# Designing a nanobody against an RWD domain-containing protein

The target is an RWD domain-containing protein from the ananassae subgroup, possibly a single domain of it: MNHETVQKSDAKMRSSELRTLEILGYPVRIVQSEPRFKVEVIVKSSNFDQVGSPDPRVGCTLLFTCPDQYPQAPPTVRIVKKRNFPDFLDLLMLTEFGRLKGSGRGRQQIVRMVTKARALVEQMARQMKKELRLFQDAEELDVL

The starting nanobody, numbered sequentially along its chain, is: EVQLVESGGGLVQAGGSLRLSCVASGITISRRDLAWYRQPPGNERDWVATIAARMTFYADSVKGRFTVSRDNAKNTLYLQMNSLEPEDTATYYCWDDSSKIWGQGTLVTVSS

Co-folded model of the target and the binder:
């Protein structure tokens, strides 16, 4: 077994994965290269940059810590820098990440987790918008 | 003291339906963020559905087949499960996010 060749290939895979995230439009920041690779990825609902949108902007930062054996071993992930991010979304999102870890050994797991987080954040923003409309409709019906 | 008690599990044929109930005590569910999780045999717990205020959220695997709802008068959370598949076989747990309390679970078995 050639540990140096495996480590070089894993480093290339990490770099390719981060470039993929940047191409997909996620802000990426390398926090630490040694002793363990750490990267932050910003995840925001699409309405975050819409001027004048009344809808709540939902967002967070995912802090990934890669083990030496990534992607053969999964990263750890923390959800930080939350904005309009309800507490129940923590367990929900981390549980979904756990499912992806179980199916994702040897694959680019960070991209999959970021993509899932974006879908959940976007769904949250849409449901908050839907809730606001229902509230407005109820107030109109109370006209006496 | 917060308690969550699930019921309504059982054996059902694929394509069938079940309605799970989670009766809460020690809290008033109307303002709570509540969820259903499930643990398939030999696997880790998976998220199923969440209700927060009037908002509902579903895992991709159950979207369109399962409906989460609550009855504030009965202080009860429901999970209506339609078009059941063998992959839905699991122990289903009710979760209250504020108190971080799980119920004891109710077993659903879907036979082919």
């Amino acid at each position: 077994m050639n540990h140096e060749t495996v480590q070089k290939s894993d480093a290339k895979m990490r770099s390719s994965e981060l470039r993929t995230l940047e191409i997909l439009g996620y802000p990426v920041r390398i926090v630490q290269s040694e002793p363990r690779f750490k990267v932050e990825v910003i995840v925001k609902s699409s309405n975050f940059d819409q001027v004048g949108s009344p809808d709540p902007r939902v967002g967070c930062t995912l802090l990934f810590t890669c083990p030496d054996q990534y992607p053969q071993a999964p990263p750890t992930v923390r959800i930080v820098k939350k904005r309009n991010f309800p507490d129940f979304l923590d367990l929900l999102m981390l549980t979904e990440f756990g499912r992806l870890k179980g199916s994702g050994r040897g694959r680019q797991q960070i991209v999959r987790m970021v993509t899932k987080a974006r879908a959940l954040v976007e769904q949250m923003a849409r449901q908050m918008k839907k809730e606001l409309r229902l509230f407005q409709d109820a107030e109109e019906l109370d006209v006496l | 003291e917060v308690q969550l008690v699930e019921s309504g599990g059982g054996l059902v044929q694929a394509g069938g339906s079940l309605r799970l109930s989670c009766v809460a005590s020690g809290i008033t569910i109307s303002r709570r963020d509540l969820a259903w999780y499930r643990q398939p045999p030999g696997n880790e717990r998976d998220w199923v559905a969440t209700i927060a205020a009037r908002m509902t959220f579903y895992a991709d695997s159950v979207k369109g087949r399962f409906t989460v709802s609550r009855d504030n008068a009965k202080n009860t959370l429901y999970l209506q499960m339609n078009s059941l598949e063998p992959e839905d076989t699991a122990t289903y747990y009710c979760w209250d996010d504020s108190s971080k309390i799980w119920g004891q679970g109710t077993l659903v078995t879907v036979s082919s």

All structures here are computed, so every effect on binding is a prediction rather than a measurement.

## Trial 1: T56R+F57S+D97L

In the binder's CDR2, T56 makes a backbone hydrogen bond to target Q127, and F57 rests against target F88, Q123, M124 and Q127. In CDR3, D97 contacts target F88, hydrogen-bonds to its backbone, and sits against the like-charged target D87.

Applied to this binder, T56R+F57S+D97L is predicted to be highly detrimental to binding. The variant cannot be placed reliably on the target. Serine probably leaves much of the phenyl ring's space empty, though any of the mutations could contribute. The starting design remains the parent.

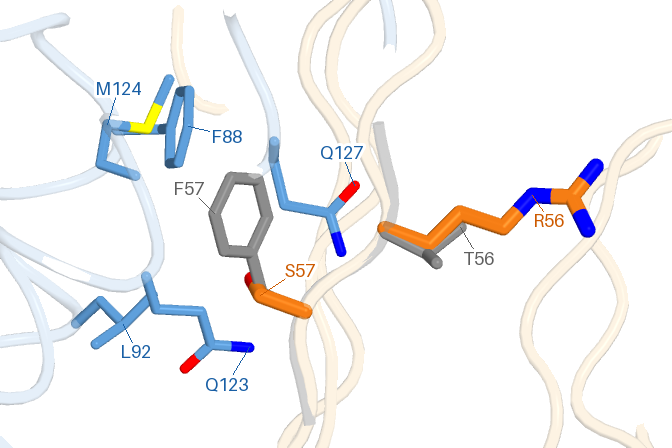
F57S and T56R overlaid on the parent's pose near target F88, Q123, M124 and Q127, with old side chains gray, new ones orange and target residues blue. Only one of the repeated predictions is pictured each time, with dashes for its possible hydrogen bonds; a bond that most other predictions lack is treated as absent in the text.

## Trial 2: R54K+Y58E+D97I

Binder R54 leans on target L134 and Y58 grazes target Q123, both from CDR2, while D97 lies beside target D87 and F88.

In this binder, the combination sharply reduces predicted binding, and no dependable pose emerges. Isoleucine would remove the charge repulsion at 97, but also any side-chain hydrogen bonding. Its effect cannot be separated from the CDR2 changes.

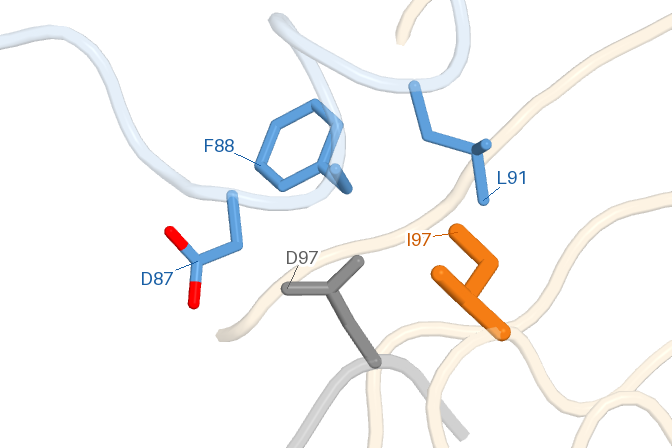
D97I beside target D87, F88 and L91.

## Trial 3: D33T+D97T

Both binder aspartates, D33 in CDR1 and D97 in CDR3, touch target F88.

The double mutant looks like a large step backward in predicted binding, and its position on the target is uncertain. Removing charges beside an aromatic ring is evidently not enough; the branched threonines may fit poorly there.

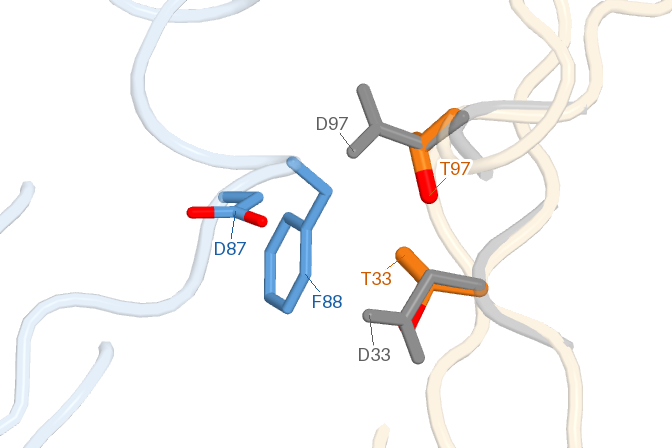
D97T and D33T overlaid on the parent's pose near target D87 and F88.

## Trial 4: M55I

Binder M55, in CDR2, lies along a target helix, touching M124, Q127, M128 and E131.

The predicted binding call for M55I is a loss, with no trustworthy pose. Isoleucine is shorter and stiffer than methionine and, with this parent's neighboring residues, may be unable to follow the same surface.

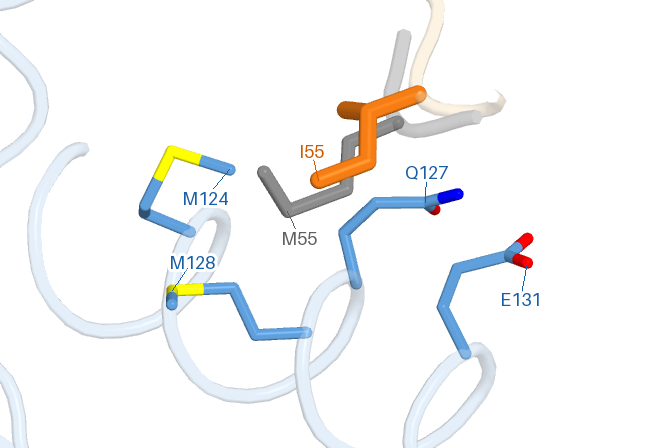
M55I among target M124, Q127, M128 and E131.

## Trial 5: D33S+A53Y

Binder D33 contacts target F88, while A53, in CDR2, only brushes target E131.

For this variant, the predicted affinity declines steeply, and the model finds no convincing complex. Serine may give up contact with F88, or the tyrosine ring may fit badly beside E131; the pair leaves this unresolved.

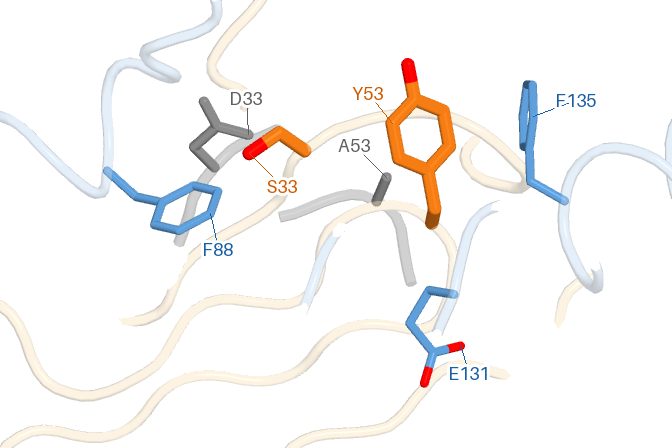
A53Y and D33S with target F88, E131 and F135.

## Trial 6: R54I+D97L

Binder R54 touches target L134, and D97 meets target D87 and F88. Both charges give way to aliphatic side chains.

Introduce R54I+D97L and what you get is a large decline in predicted binding, without a reliable pose. Every aliphatic replacement at 97 so far has fared badly, but always alongside other mutations.

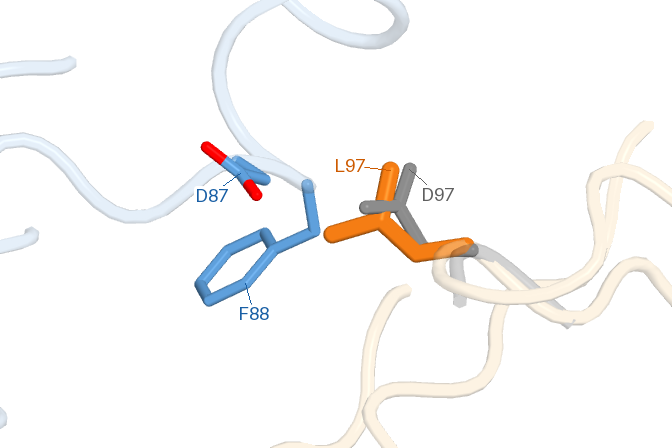
D97L overlaid on the parent's pose near target D87 and F88.

## Trial 7: D97F

Here binder D97 alone changes, giving up the carboxylate that sits near target D87 and F88.

D97F is predicted to be roughly neutral for binding. The new ring contacts target F88, L91 and L92. Binder W47 gains target L120, and binder Y58 makes a backbone hydrogen bond to target Q123. However, W47 leaves target T95, and binder Y37 loses target L91 and its hydrogen bond to the L92 backbone. An aromatic ring seems to suit this hydrophobic patch, with gains and losses about cancelling. The parent is unchanged.

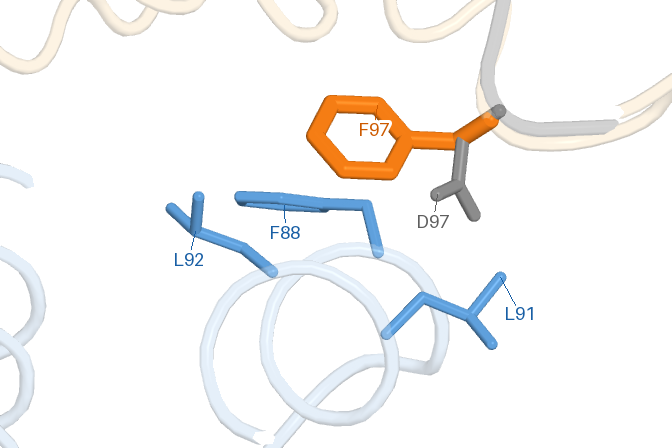
D97F against target F88, L91 and L92, with the parent overlaid on the variant's pose.

## Trial 8: D33R+T50V+F57L

Binder D33, T50 in CDR2, and F57 all touch target F88; F57 also reaches target Q123, M124 and Q127.

In the model, these mutations greatly reduce binding and leave the pose unresolved. Changing several sides of the pocket around F88 may disrupt its shape. The long, charged arginine is a plausible cause, but is not tested alone.

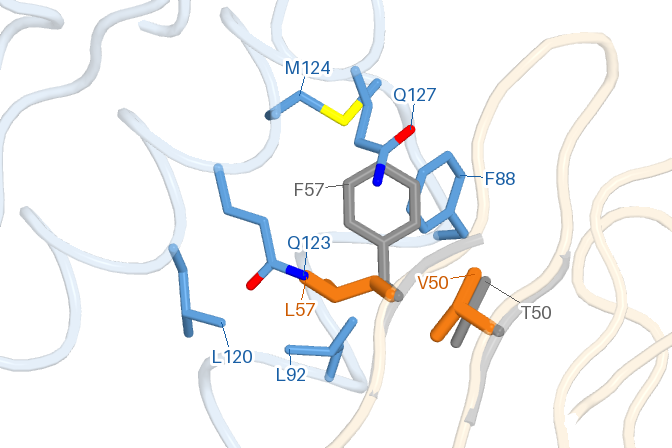
F57L and T50V overlaid on the parent's pose near target F88, L92, Q123 and M124.

## Trial 9: T56I+F57L+D97F

Binder T56 hydrogen-bonds through its backbone to target Q127, F57 bridges target F88 and the helix carrying M124, and D97 adjoins target D87 and F88.

This mutant looks like a major step backward in predicted binding, with no credible placement. Since D97F alone is neutral, the trouble probably involves the CDR2 mutations or their combination with it.

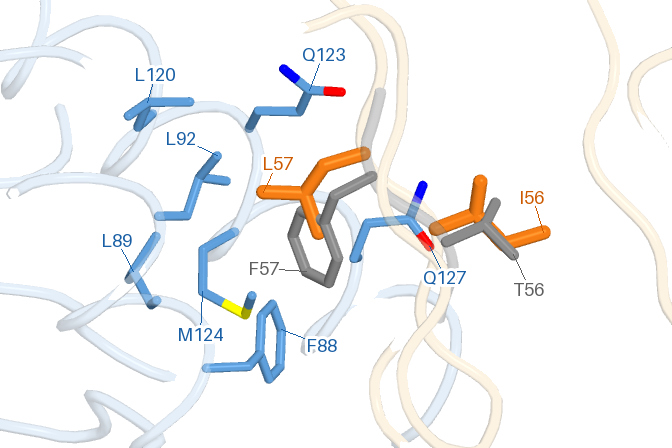
F57L and T56I near target F88, Q123, M124 and Q127.

## Trial 10: R32S+F57L

Binder R32, in CDR1, has no persistent target contact. F57 touches target F88, Q123, M124 and Q127.

The predicted binding call is essentially no change. S32 also stays clear of the target, while L57 keeps F88, Q123 and M124 but drops Q127. Binder W47 picks up target L120, and binder D97 no longer sits close to target D87. Leucine apparently preserves the essential hydrophobic contact, so it is unlikely to explain trials 8 and 9 by itself. Neither mutation is carried forward from this trial.

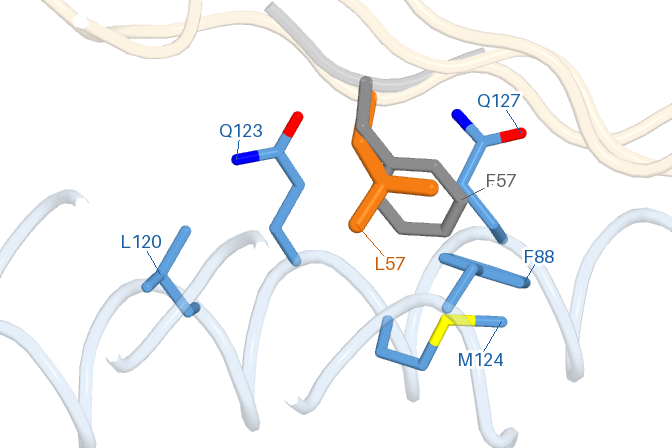
F57L among target F88, L120, Q123, M124 and Q127.

## Trial 11: D33L+T50I

Binder D33 and T50 are small polar residues flanking target F88, and both become larger and hydrophobic.

For this variant, the predicted affinity falls steeply, and no well-defined complex forms in the model. Hydrophobic groups usually suit a phenyl ring, but the extra bulk may crowd the space F88 needs.

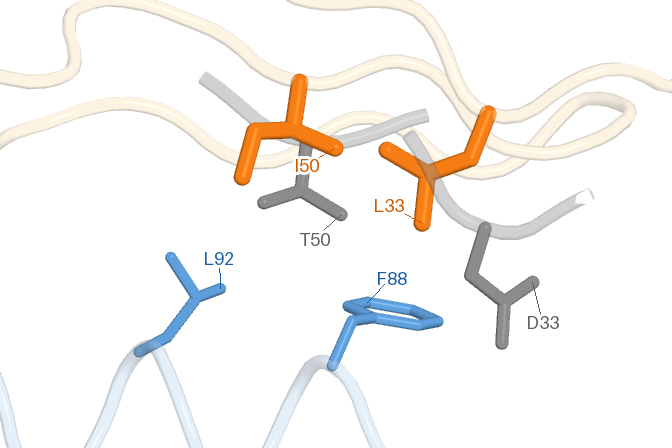
T50I and D33L beside target F88 and L92.

## Trial 12: M55I+F57G

Binder M55 touches target M124, Q127, M128 and E131, while F57 covers target F88, Q123, M124 and Q127.

Introduce both mutations and predicted binding drops heavily, with no reliable pose. The loss exceeds that of M55I alone, implicating glycine, which probably leaves a cavity and loosens the backbone.

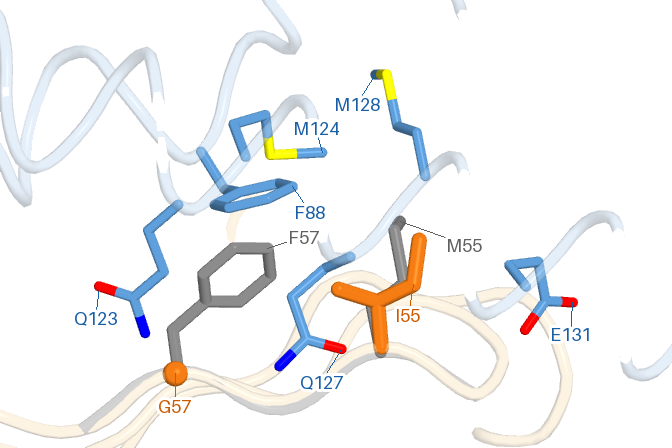
M55I and F57G overlaid on the parent's pose near target F88, M124, Q127 and M128.

## Trial 13: D97Y

Binder D97, which hydrogen-bonds to the backbone of target F88 but lies close to the acidic target D87, becomes tyrosine.

Applied to this binder, D97Y is predicted to be beneficial for binding, and the variant becomes the parent. Y97 rests on target F88 and L91. Salt bridges appear from binder D46 to target R99 and from binder R54 to target E131, and binder W47 reaches target L120. As with phenylalanine, binder Y37 loses target L91 and L92, and W47 loses target T95.

The ring probably replaces an awkward charge with useful packing. Tyrosine's edge over phenylalanine may come from the distant salt bridges, since the contacts show no direct role for its hydroxyl.

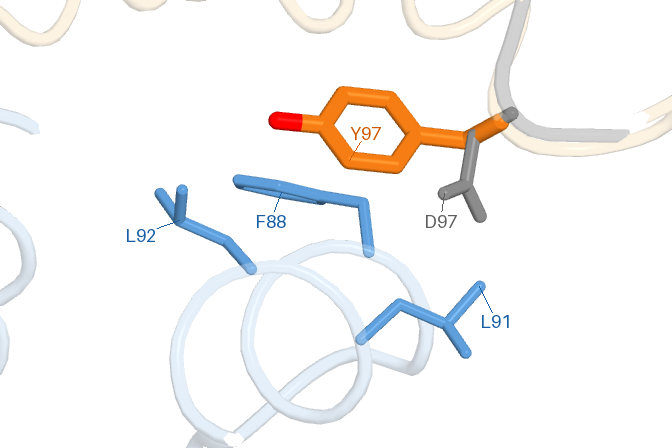
D97Y near target F88, L91 and L92, with the parent overlaid on the variant's pose.

## Trial 14: R54K

In the new parent, binder R54 lies against target E131 and forms a salt bridge with it.

R54K reduces predicted binding and is not kept. Lysine only skims target Q127 and E131, and the salt bridge disappears. Positive charge at 54 is apparently not sufficient; the side chain must also make close contact.

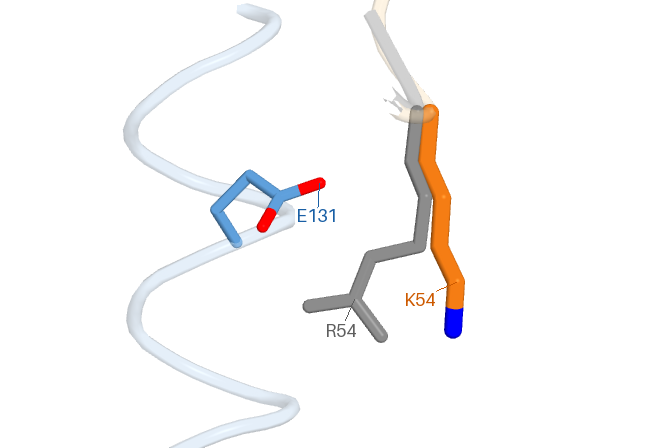
R54K beside target E131.

## Trial 15: M55I+Y97M

Binder M55 now contacts target M124 and Q127, and Y97 covers target F88 and L91.

The double mutant looks far worse in predicted binding, and its pose is uncertain. Flexible methionine may be a poor substitute for a flat ring, although M55I, unfavorable in trial 4, could share responsibility.

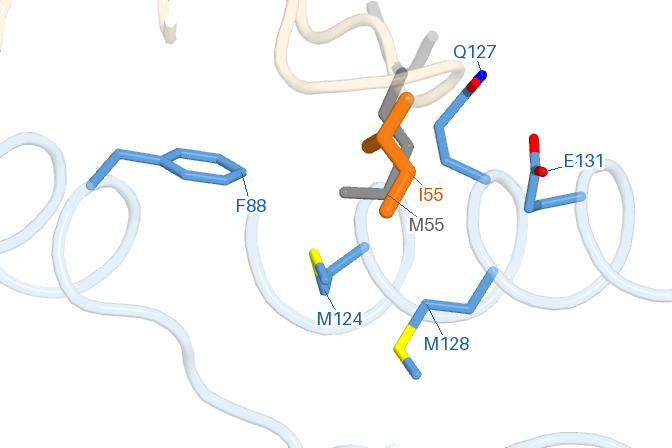
M55I near target F88, M124, Q127, M128 and E131.

## Trial 16: M55I+T56Q+F57L

Binder M55 touches target M124 and Q127, T56 makes its backbone hydrogen bond to Q127, and F57 contacts target F88, Q123, M124 and Q127.

The predicted binding call is a gain, and this variant becomes the parent. I55 keeps M124 and Q127, Q56 preserves the backbone bond, and L57 holds F88 and Q123. The salt bridge from binder R54 to target E131 is lost, so the contacts do not explain the improvement. The adjacent residues may fit better as a set, which would explain why M55I is accommodated here but not earlier.

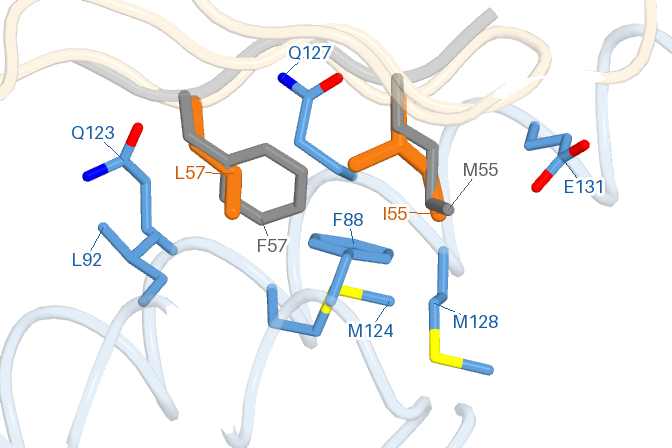
F57L and M55I among target F88, Q123, M124 and Q127.

## Trial 17: A53R+R54L

Binder A53 has no lasting target contact, and R54 touches target E131 without a salt bridge.

For this variant, the predicted affinity improves, and both mutations are kept. R53 lies against target E131 and forms a salt bridge with it. L54 contacts target E131 and L134 and makes a backbone hydrogen bond to E131. The pair seems to divide the work, with charge at 53 and hydrophobic packing at 54, though neither is tested alone.

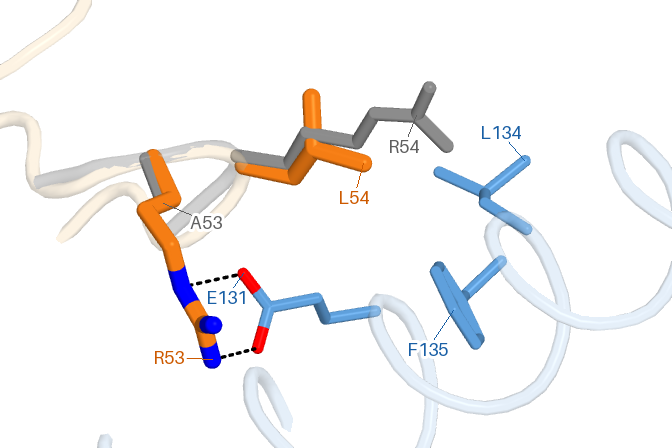
R54L and A53R beside target E131, L134 and F135.

## What this target wants from a binder

The best design carries A53R+R54L+M55I+T56Q+F57L+D97Y. It has a confidently modelled interface and is predicted to bind far better than the starting nanobody.

Its sequence is: EVQLVESGGGLVQAGGSLRLSCVASGITISRRDLAWYRQPPGNERDWVATIARLIQLYADSVKGRFTVSRDNAKNTLYLQMNSLEPEDTATYYCWDYSSKIWGQGTLVTVSS

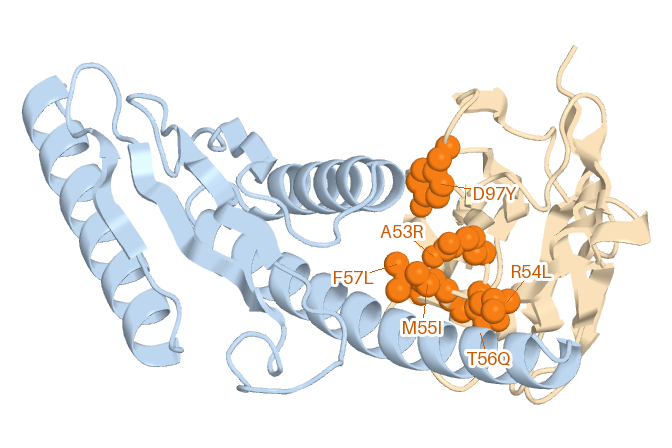
The whole final complex, with the target pale blue, the binder pale orange and side chains that differ from the start as orange spheres.

The predictions favor enclosing target F88 with binder D33, T50, A52, L57 and Y97. Position 97 does best with tyrosine, which also covers target L91. Position 57 appears to need a substantial hydrophobic side chain, either leucine or phenylalanine.

Along the target helix from Q123 to L134, they favor arginine at binder 53 to pair with E131, leucine at 54 against L134, and isoleucine at 55 against M124 when accompanied by Q56 and L57. Binder 56 and 58 add backbone hydrogen bonds to target Q127 and Q123. In the binder's framework, W47 covers target L92, E96 and L120, while E44 and D46 pair with target R99; these positions were never varied.

The predictions disfavor lysine at binder 54 and M55I alone in the starting design. With less certainty, because the evidence comes from combinations, they also argue against serine or glycine at 57, aliphatic residues or threonine at 97, and replacing D33 or T50 beside target F88.